# Designing a nanobody against a DUF1254 domain-containing protein

The target is a DUF1254 domain-containing protein from Streptomonospora.

Target sequence: MRLPPDHIIAALPSDVAIRVIDLNAVNPAYYVWPSMEDGEFGGSYYATLDPAKMPEGKDWAPTLASPHPGQMERLLESPPDRVEVSAWRTPMSR

Starting nanobody, numbered sequentially along the chain: EVQLVESGGGLVQPGGSLRLSCAASGGTSSNYATGWFRQAPGKEREFVAAIRDSTGFTAYADSVKGRFTISADNSKNTAYLQMNSLKPEDTAVYYCAKVSSGFRVDWGQGTLVTVSS

Computed backbone of the complex, before any changes:
């Protein structure tokens, strides 16, 4: 399991630090890291895909983001496809 | 509310071993990580090791890899830190933490480990 560098972990509130570590245990294909603003926790959790660890036949989103650790956990457990996070949408209701 | 009690600290010579325990009580299910942190006098607290109870997935700080082993016994709601090849720089108060549902974090009171000739 990859973790943020020690100086980043040390700069987080302790509760945030253990949450980041816990989230990194959810899906080995994603690296979870905290947003940082002026050397402090910036309020959001990010996850970056390692494509080499993605299961065959999947096309998961390359980046996940949430300010809520529970939402990040759900995203890591059932990652959206790359298409699901597209910046534009096609109407589907017909 | 979860209460955590650390035990197993003490005085040991360099090269020695200790096993720390973190026992949880208070009736909260633990499906998330249990972790160990340590703080030496005059220093910032640092991460040591963590395990996700449900999967057994583990992480270690670089300074302890190969020497420390974290484990969990879910039937006893207890996590363990086996510390081998101890060095004077491992001297610290060791704290356990548990993340539970809702990402609530609870902390123990700490147990002192002193590594000295």
């Amino acid at each position: 399991m990859r973790l943020p560098p020690d100086h980043i972990i040390a700069a987080l509130p302790s509760d945030v630090a253990i949450r980041v570590i816990d989230l990194n245990a959810v899906n080995p294909a994603y690296y979870v890291w905290p947003s940082m603003e002026d050397g402090e926790f910036g309020g959001s959790y990010y996850a970056t895909l390692d494509p080499a660890k993605m299961p065959e036949g999947k096309d998961w989103a390359p980046t996940l983001a949430s300010p809520h650790p529970g939402q990040m956990e759900r995203l890591l457990e059932s990652p959206p496809d790359r298409v699901e996070v597209s910046a534009w949408r096609t109407p589907m209701s017909r | 509310e979860v209460q955590l009690v650390e035990s197993g600290g003490g005085l040991v010579q360099p090269g020695g071993s200790l096993r720390l325990s973190c026992a949880a009580s208070g009736g909260t299910s633990s499906n998330y990580a249990t972790g160990w942190f340590r703080q030496a006098p005059g220093k910032e607290r640092e991460f040591v090791a963590a395990i996700r109870d449900s999967t057994g997935f583990t992480a270690y700080a670089d300074s302890v890899k190969g020497r420390f082993t974290i484990s969990a016994d879910n039937s006893k709601n207890t996590a363990y830190l086996q510390m081998n090849s101890l060095k004077p720089e491992d001297t610290a108060v060791y704290y356990c933490a548990k993340v539970s549902s809702g990402f609530r974090v609870d902390w123990g009171q700490g147990t002192l480990v002193t590594v000295s000739s």

All structures and binding outcomes here are predictions from modeled interfaces, not measurements.

## 1. Arg52Lys + Phe57Gly

The starting design is the first baseline. In its CDR2 loop, Arg52 forms salt bridges with target Asp22 and Glu73, and Phe57 rests against target Met1 and Ala25. Would these replacements hurt the binder's grip?

Result: Yes, predicted binding is much weaker, with no reliable pose. Lysine keeps the charge but may span the acids less well than arginine's forked tip, while glycine removes the ring's packing.

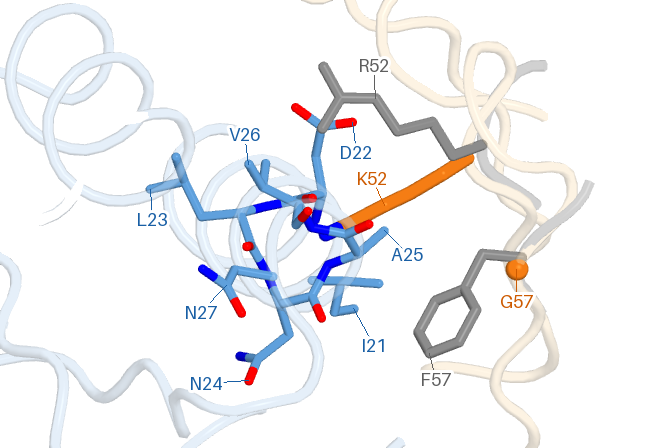
Arg52Lys + Phe57Gly laid onto the baseline pose near target Asp22 and Ala25, with old side chains gray, new ones orange and target residues blue. Here and below, any dashes link polar atoms that lie close in one sampled model; some don't hold up in repeat predictions, and the text doesn't count them.

## 2. Arg52Tyr + Phe103Met

Binder Arg52 pairs with the target's acids. Phe103, in CDR3, lies against target Arg19, Leu23, Pro69, Gly70 and Glu73, and its backbone hydrogen-bonds to Arg19. After these replacements, how well does the nanobody bind?

Result: Probably far less well; its position on the target becomes uncertain. Tyrosine cannot form salt bridges, and flexible methionine may fill the ring's site poorly.

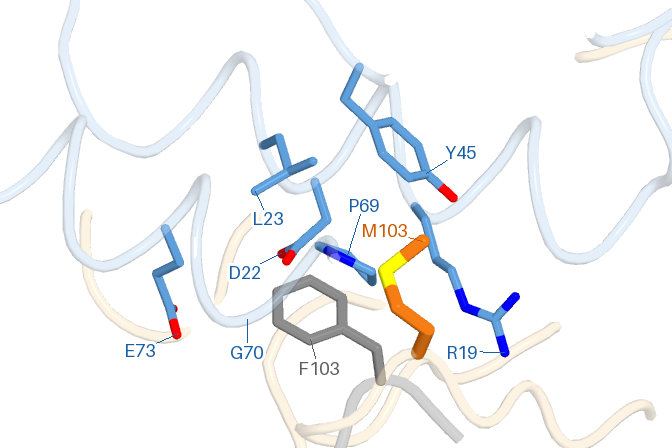
Phe103Met on the baseline pose, near target Arg19, Leu23 and Pro69.

## 3. Gly35Asp + Arg104Tyr

Binder Gly35, in CDR1, grazes target Ile18, while Arg104, in CDR3, makes no lasting contact. Is binding worse or better with these replacements?

Result: Much worse in the prediction, which settles on no pose. Aspartate may force bulk and charge against greasy Ile18, though Arg104 could matter indirectly.

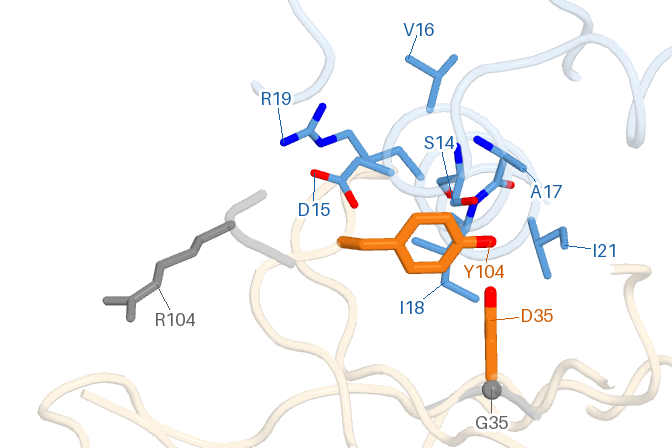
Gly35Asp + Arg104Tyr on the baseline pose, near target Asp15, Ile18 and Arg19.

## 4. Ala59Ser + Phe103Leu

Binder Ala59, in CDR2, touches target Leu3, and Phe103 sits between target Arg19 and Pro69. Should these replacements leave binding intact, or change it?

Result: They are predicted to change it greatly for the worse, leaving no dependable pose. Serine brings polarity to a nonpolar contact, and leucine lacks the ring's flat face; either could be responsible.

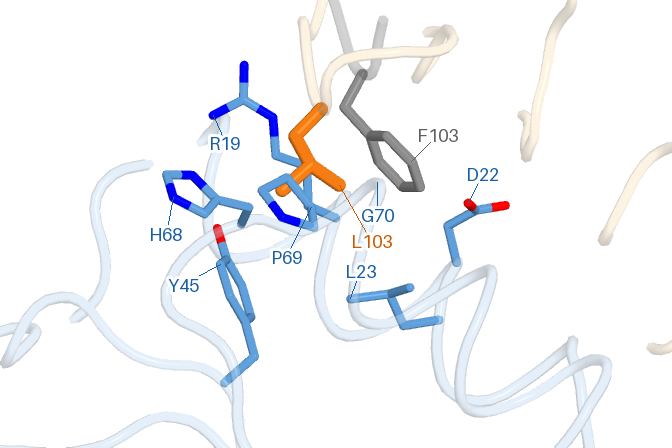
Phe103Leu on the baseline pose, near target Arg19, Leu23 and Pro69.

## 5. Tyr32Asn + Val105Tyr

Binder Tyr32, in CDR1, leans on target Glu73 and hydrogen-bonds to it. Val105, in CDR3, nestles against target Asp15, Ile18 and Arg19. Are these replacements expected to increase affinity?

Result: No; a large decrease is expected, and the complex cannot be placed reliably. Asparagine may fall short of Glu73, and tyrosine may overfill valine's space.

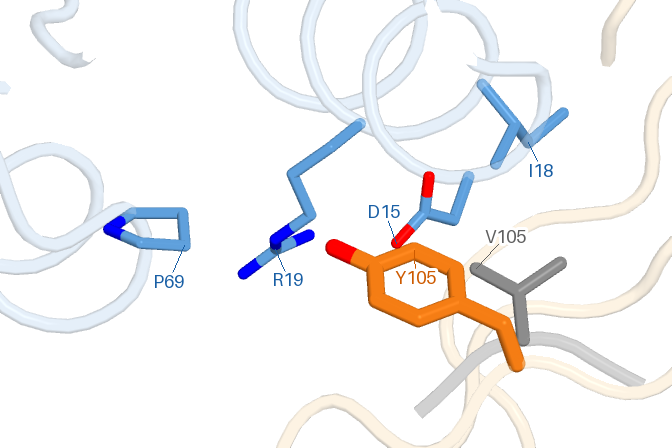
Val105Tyr near target Asp15, Ile18 and Arg19.

## 6. Arg52Tyr + Arg104Glu

Binder Arg52 bridges target Asp22 and Glu73, whereas Arg104 has no regular partner. What do these replacements mean for binding?

Result: Sharply reduced predicted binding, with no clear pose. Removing both positive charges and adding a negative one probably suits this acidic surface poorly.

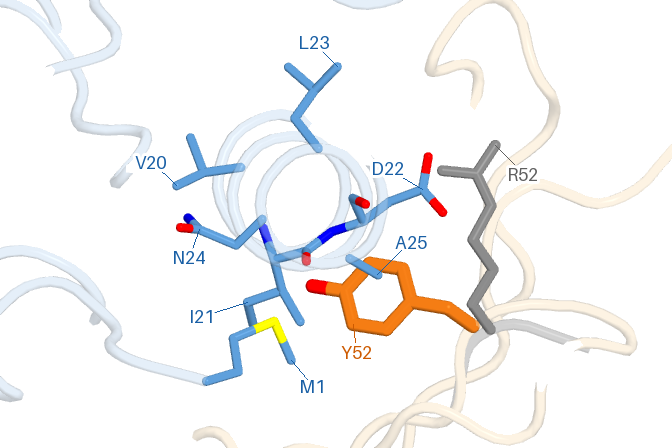
Arg52Tyr on the baseline pose, near target Asp22 and Ala25.

## 7. Phe103Asp + Val105Phe

Binder Phe103 and Val105 both press on target Arg19, with Phe103 also covering Leu23 and Pro69. Would these replacements loosen the grip?

Result: Yes, severely, according to a model that finds no convincing pose. Aspartate gives up broad packing and brings negative charge near target Glu73, while phenylalanine may be too large for position 105.

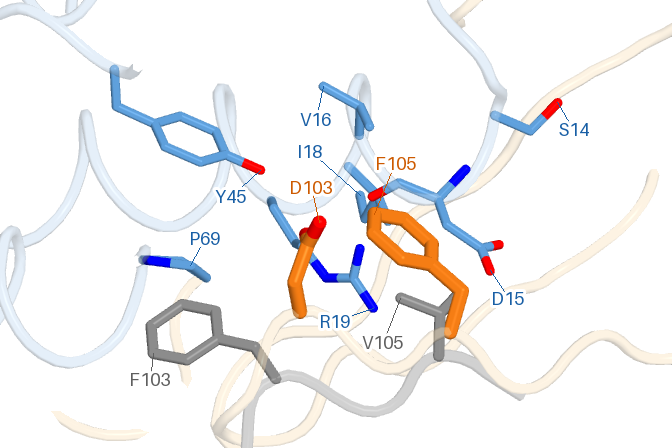
Phe103Asp + Val105Phe on the baseline pose, near target Asp15, Arg19 and Pro69.

## 8. Arg52Tyr + Val99Ile

Binder Arg52 engages target Asp22 and Glu73, and Val99, in CDR3, meets target Ile18. How well does the nanobody bind after these replacements?

Result: Probably much less well, and the pose is unresolved. Isoleucine adds just one carbon, so the lost salt bridges are the likelier cause, although crowding remains possible.

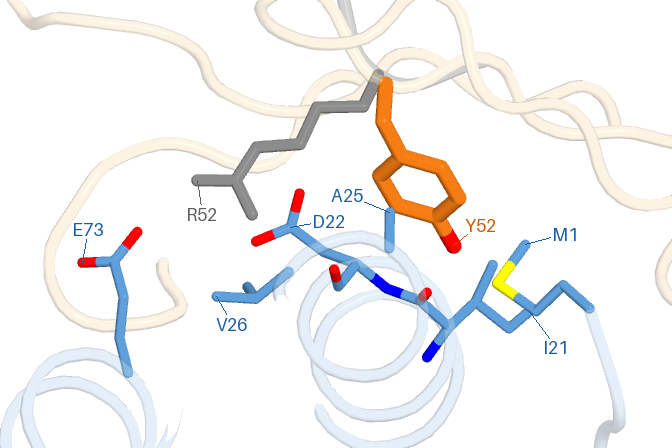
Arg52Tyr on the baseline pose, near target Asp22 and Glu73.

## 9. Thr34Met + Phe57Tyr

Binder Thr34, in CDR1, has no consistent target contact, and Phe57 lies on target Met1 and Ala25. Is binding worse or better with these replacements?

Result: Far better, by prediction, and this variant becomes the baseline. Met34 also stays off the target, while Tyr57 keeps Ala25 but no longer packs against Met1. Binder Arg45 and Thr55 gain hydrogen bonds to the target backbone at Ile9 and Ala25, respectively. The replaced residues' contacts do not explain the gain; methionine might steady the nanobody from within.

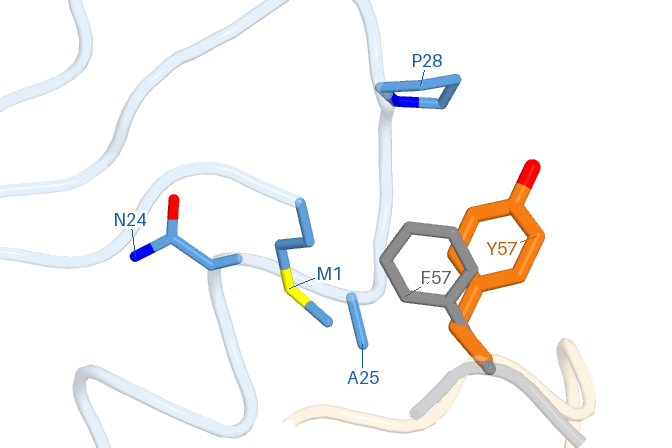
Phe57Tyr near target Met1, Asn24 and Ala25.

## 10. Tyr32Glu + Phe103Tyr

In the new baseline, binder Tyr32 only brushes target Asp22 and Glu73, and Phe103 still sits between target Arg19 and Pro69. Should these replacements preserve binding, or change it?

Result: A large change for the worse is predicted. Tyr103 retains the ring's contacts and adds a hydrogen bond to target Asp22, while Glu32 makes no stable contact. Repulsion between glutamate and the target's acids is plausible, but the added hydroxyl could also carry a cost.

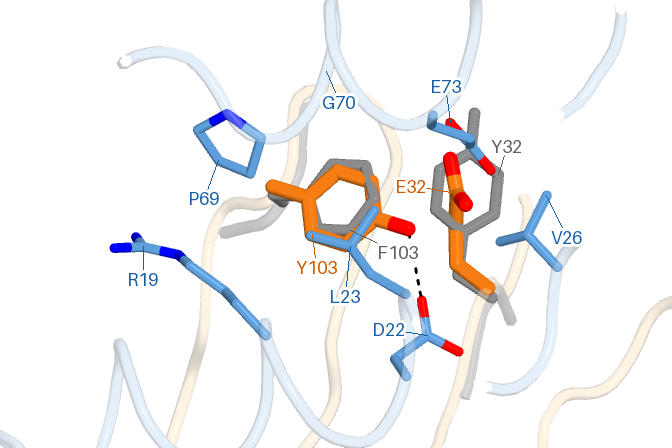
Tyr32Glu + Phe103Tyr near target Arg19, Asp22 and Glu73.

## 11. Arg52Tyr + Ala59Ile

Besides its salt bridges, binder Arg52 now lies against target Ala25 and Val26. Ala59 skims target Met1, Leu3 and Ile21. Are these replacements expected to raise affinity?

Result: No; a steep drop is expected, without a trustworthy pose. Isoleucine matches its greasy neighbors chemically, but may not fit or make up for the missing charge.

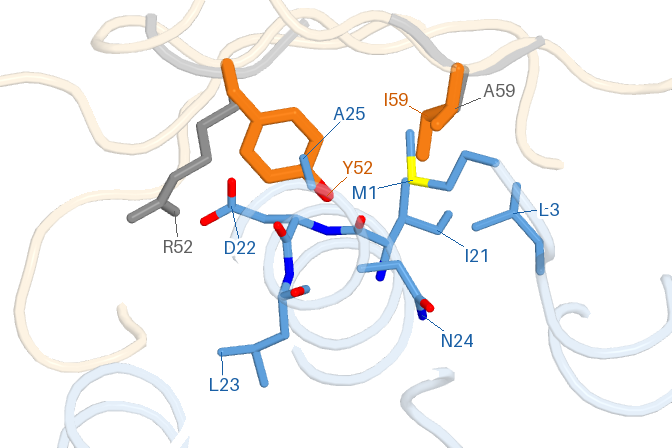
Arg52Tyr + Ala59Ile on the baseline pose, near target Leu3, Ile21 and Asp22.

## 12. Ala59Arg + Val105Ala

Binder Ala59 lightly touches target Met1, Leu3 and Ile21, and Val105 fits against target Asp15, Ile18 and Arg19. What is the consequence of these replacements?

Result: Greatly reduced predicted binding, with no settled arrangement. Arginine puts a long, charged chain on a nonpolar patch, and alanine probably leaves a gap.

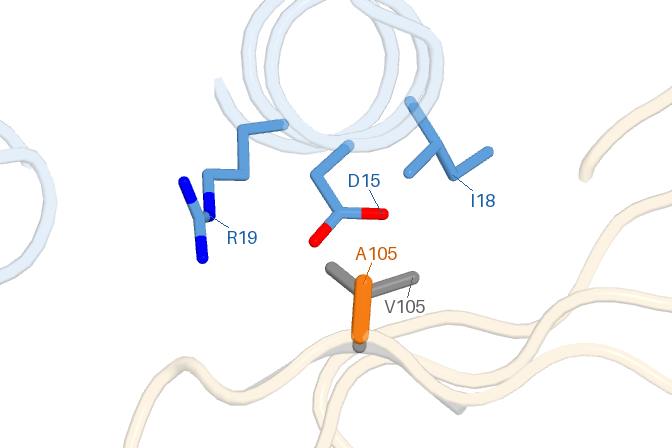
Val105Ala on the baseline pose, near target Asp15, Ile18 and Arg19.

## 13. Arg52Leu + Thr55Tyr

Binder Arg52 holds target Asp22 and Glu73, while Thr55, in CDR2, hydrogen-bonds to the backbone of target Ala25. Would these replacements hurt the grip?

Result: Yes, modeled binding weakens greatly and the pose is in doubt. Leucine offers the acids no partner, and tyrosine may crowd the loop against the target.

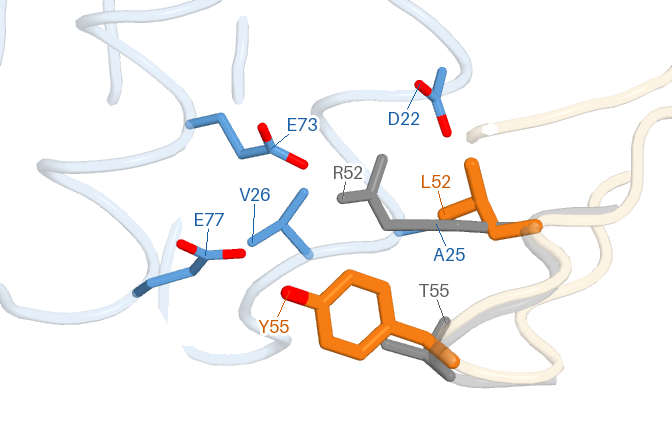
Arg52Leu + Thr55Tyr on the baseline pose, near target Asp22, Ala25 and Glu73.

## 14. Tyr32Phe + Thr58Tyr

Binder Tyr32 has faint contact with target Asp22 and Glu73, as does CDR2's Thr58 with target Met1. After these replacements, how well does the nanobody bind?

Result: Probably far less well, with no credible pose. Such light contacts hardly explain the loss, though the missing hydroxyl at 32 or added bulk at 58 might contribute.

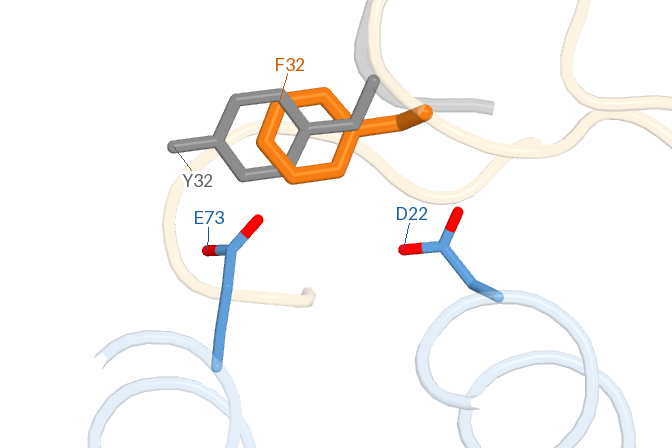
Tyr32Phe near target Asp22 and Glu73.

## 15. Thr55Val + Tyr57Phe

Binder Thr55 hydrogen-bonds to the backbone of target Ala25, and Tyr57 rests on that same residue. Is binding worse or better with these replacements?

Result: Better in the prediction, making this the baseline, with Met34 retained. Val55 loses the hydrogen bond and only grazes Ala25, but Phe57 spreads across target Met1, Ile21, Asn24 and Ala25. Wider nonpolar packing may outweigh the lost bond, though neither replacement is tested alone.

Elsewhere, binder Phe47 shifts from target Leu3 to Ile9, and binder Arg45 loses its bond to Ile9. Binder Asp62 gains a backbone hydrogen bond to target Asp6, bringing like charges close.

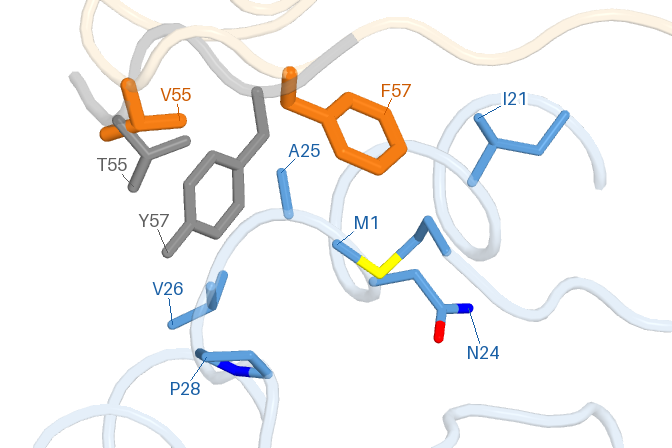
Thr55Val + Tyr57Phe near target Met1, Ile21, Asn24 and Ala25.

## 16. Phe57Trp + Val105Arg

Binder Phe57 covers target Met1, Ile21, Asn24 and Ala25, while Val105 adjoins target Asp15, Ile18 and Arg19. Should these replacements leave binding intact, or alter it?

Result: Predicted binding changes much for the worse, and no firm pose emerges. Both may be too bulky, and arginine could repel Arg19 despite having Asp15 nearby.

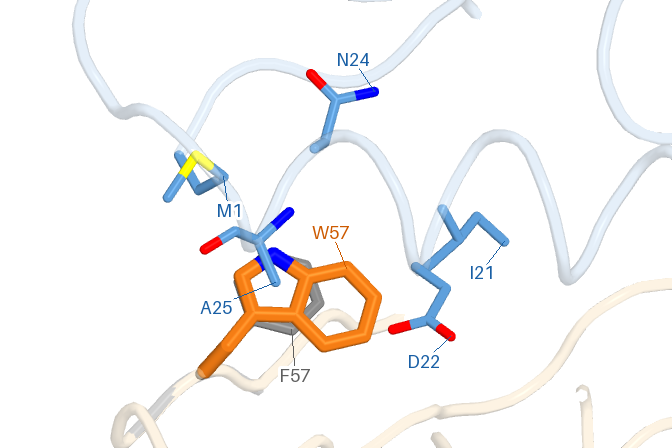
Phe57Trp on the baseline pose, near target Met1, Ile21 and Ala25.

## 17. Tyr32Ser + Phe57Tyr

In this baseline, binder Tyr32 lies against target Asp22 and Glu73 and hydrogen-bonds to the latter. Phe57 occupies the patch around target Ala25. Are these replacements expected to increase affinity?

Result: No; a large decrease is expected. Tyr57 keeps phenylalanine's contacts, but Ser32 only brushes Asp22. Binder Arg52 gains a hydrogen bond to Asp22's backbone, while binder Phe103 loses its packing there. Since Tyr57 is tolerated in variant 9, losing Tyr32 is the likelier cause.

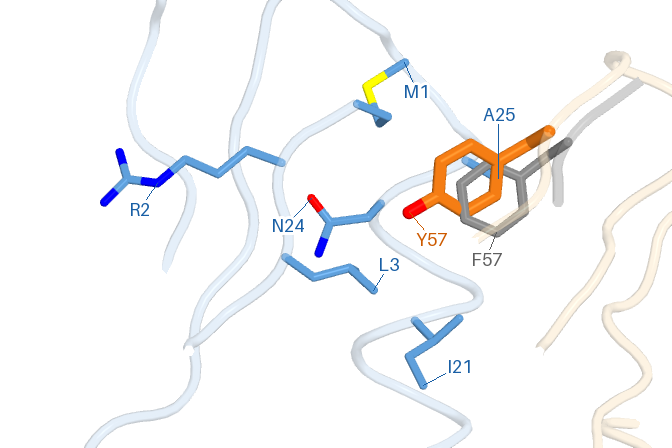
Phe57Tyr near target Met1, Ile21, Asn24 and Ala25.

## 18. Val99His + Val105Asp

Binder Val99 and Val105 both press against target Ile18, and Val105 also meets Asp15 and Arg19. What do these replacements do to binding?

Result: They strongly reduce predicted binding and leave the pose undetermined. Polar groups probably suit Ile18 poorly, and aspartate may repel Asp15.

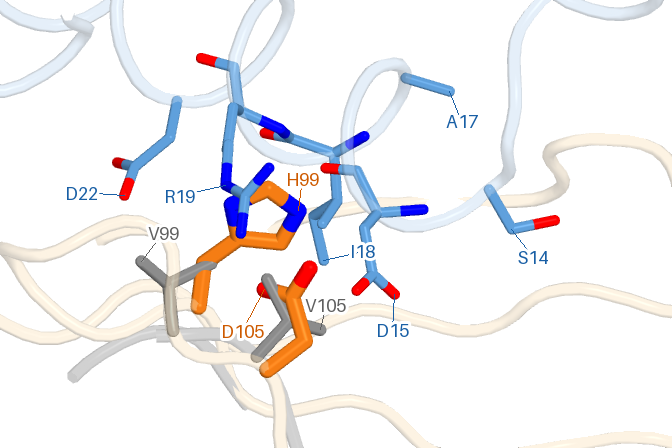
Val99His + Val105Asp on the baseline pose, near target Asp15, Ile18 and Arg19.

## What does this target want from a binder?

The best design is variant 15, with a confidently modeled interface and far better predicted binding than the start. It carries Thr34Met + Thr55Val, with position 57 back to phenylalanine.

Final sequence: EVQLVESGGGLVQPGGSLRLSCAASGGTSSNYAMGWFRQAPGKEREFVAAIRDSVGFTAYADSVKGRFTISADNSKNTAYLQMNSLKPEDTAVYYCAKVSSGFRVDWGQGTLVTVSS

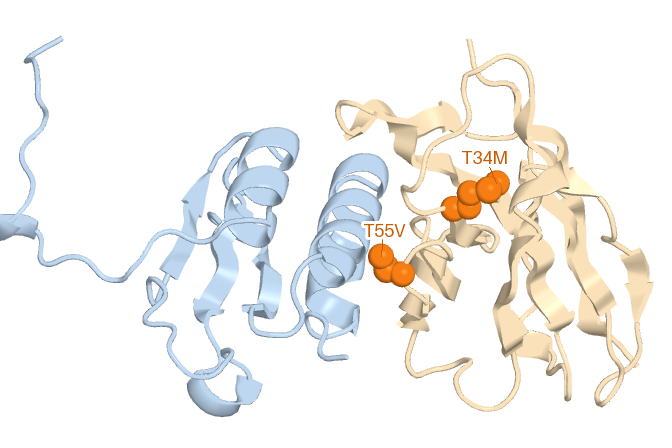
The final complex, with the target pale blue, the binder pale orange and side chains that differ from the start as orange spheres.

Because replacements come in pairs, individual preferences are inferences. Around target Asp22 and Glu73, the predictions favor binder Arg52 for salt bridges and Tyr32 for packing and hydrogen bonding, alongside a backbone bond from Ala33 to Asp22.

They also favor closely fitted nonpolar groups: binder Phe103 between target Arg19, Leu23 and Pro69, compact valines at 99 and 105 against target Ile18, and small Ala59 by target Leu3. Position 57 suits phenylalanine, or sometimes tyrosine, over target Ala25. Met34 and Val55 are worth keeping despite little or no direct contact. The binder's framework residues Phe37, Phe47 and Trp107, never varied, cover target Ile9, Ser14, Asp15, Ala17, Ile18 and Ile21.

The predictions argue against replacing binder Arg52, Tyr32 or Phe103, even with close relatives, against resizing Val105, and against adding charge beside nonpolar patches or acids beside the target's own.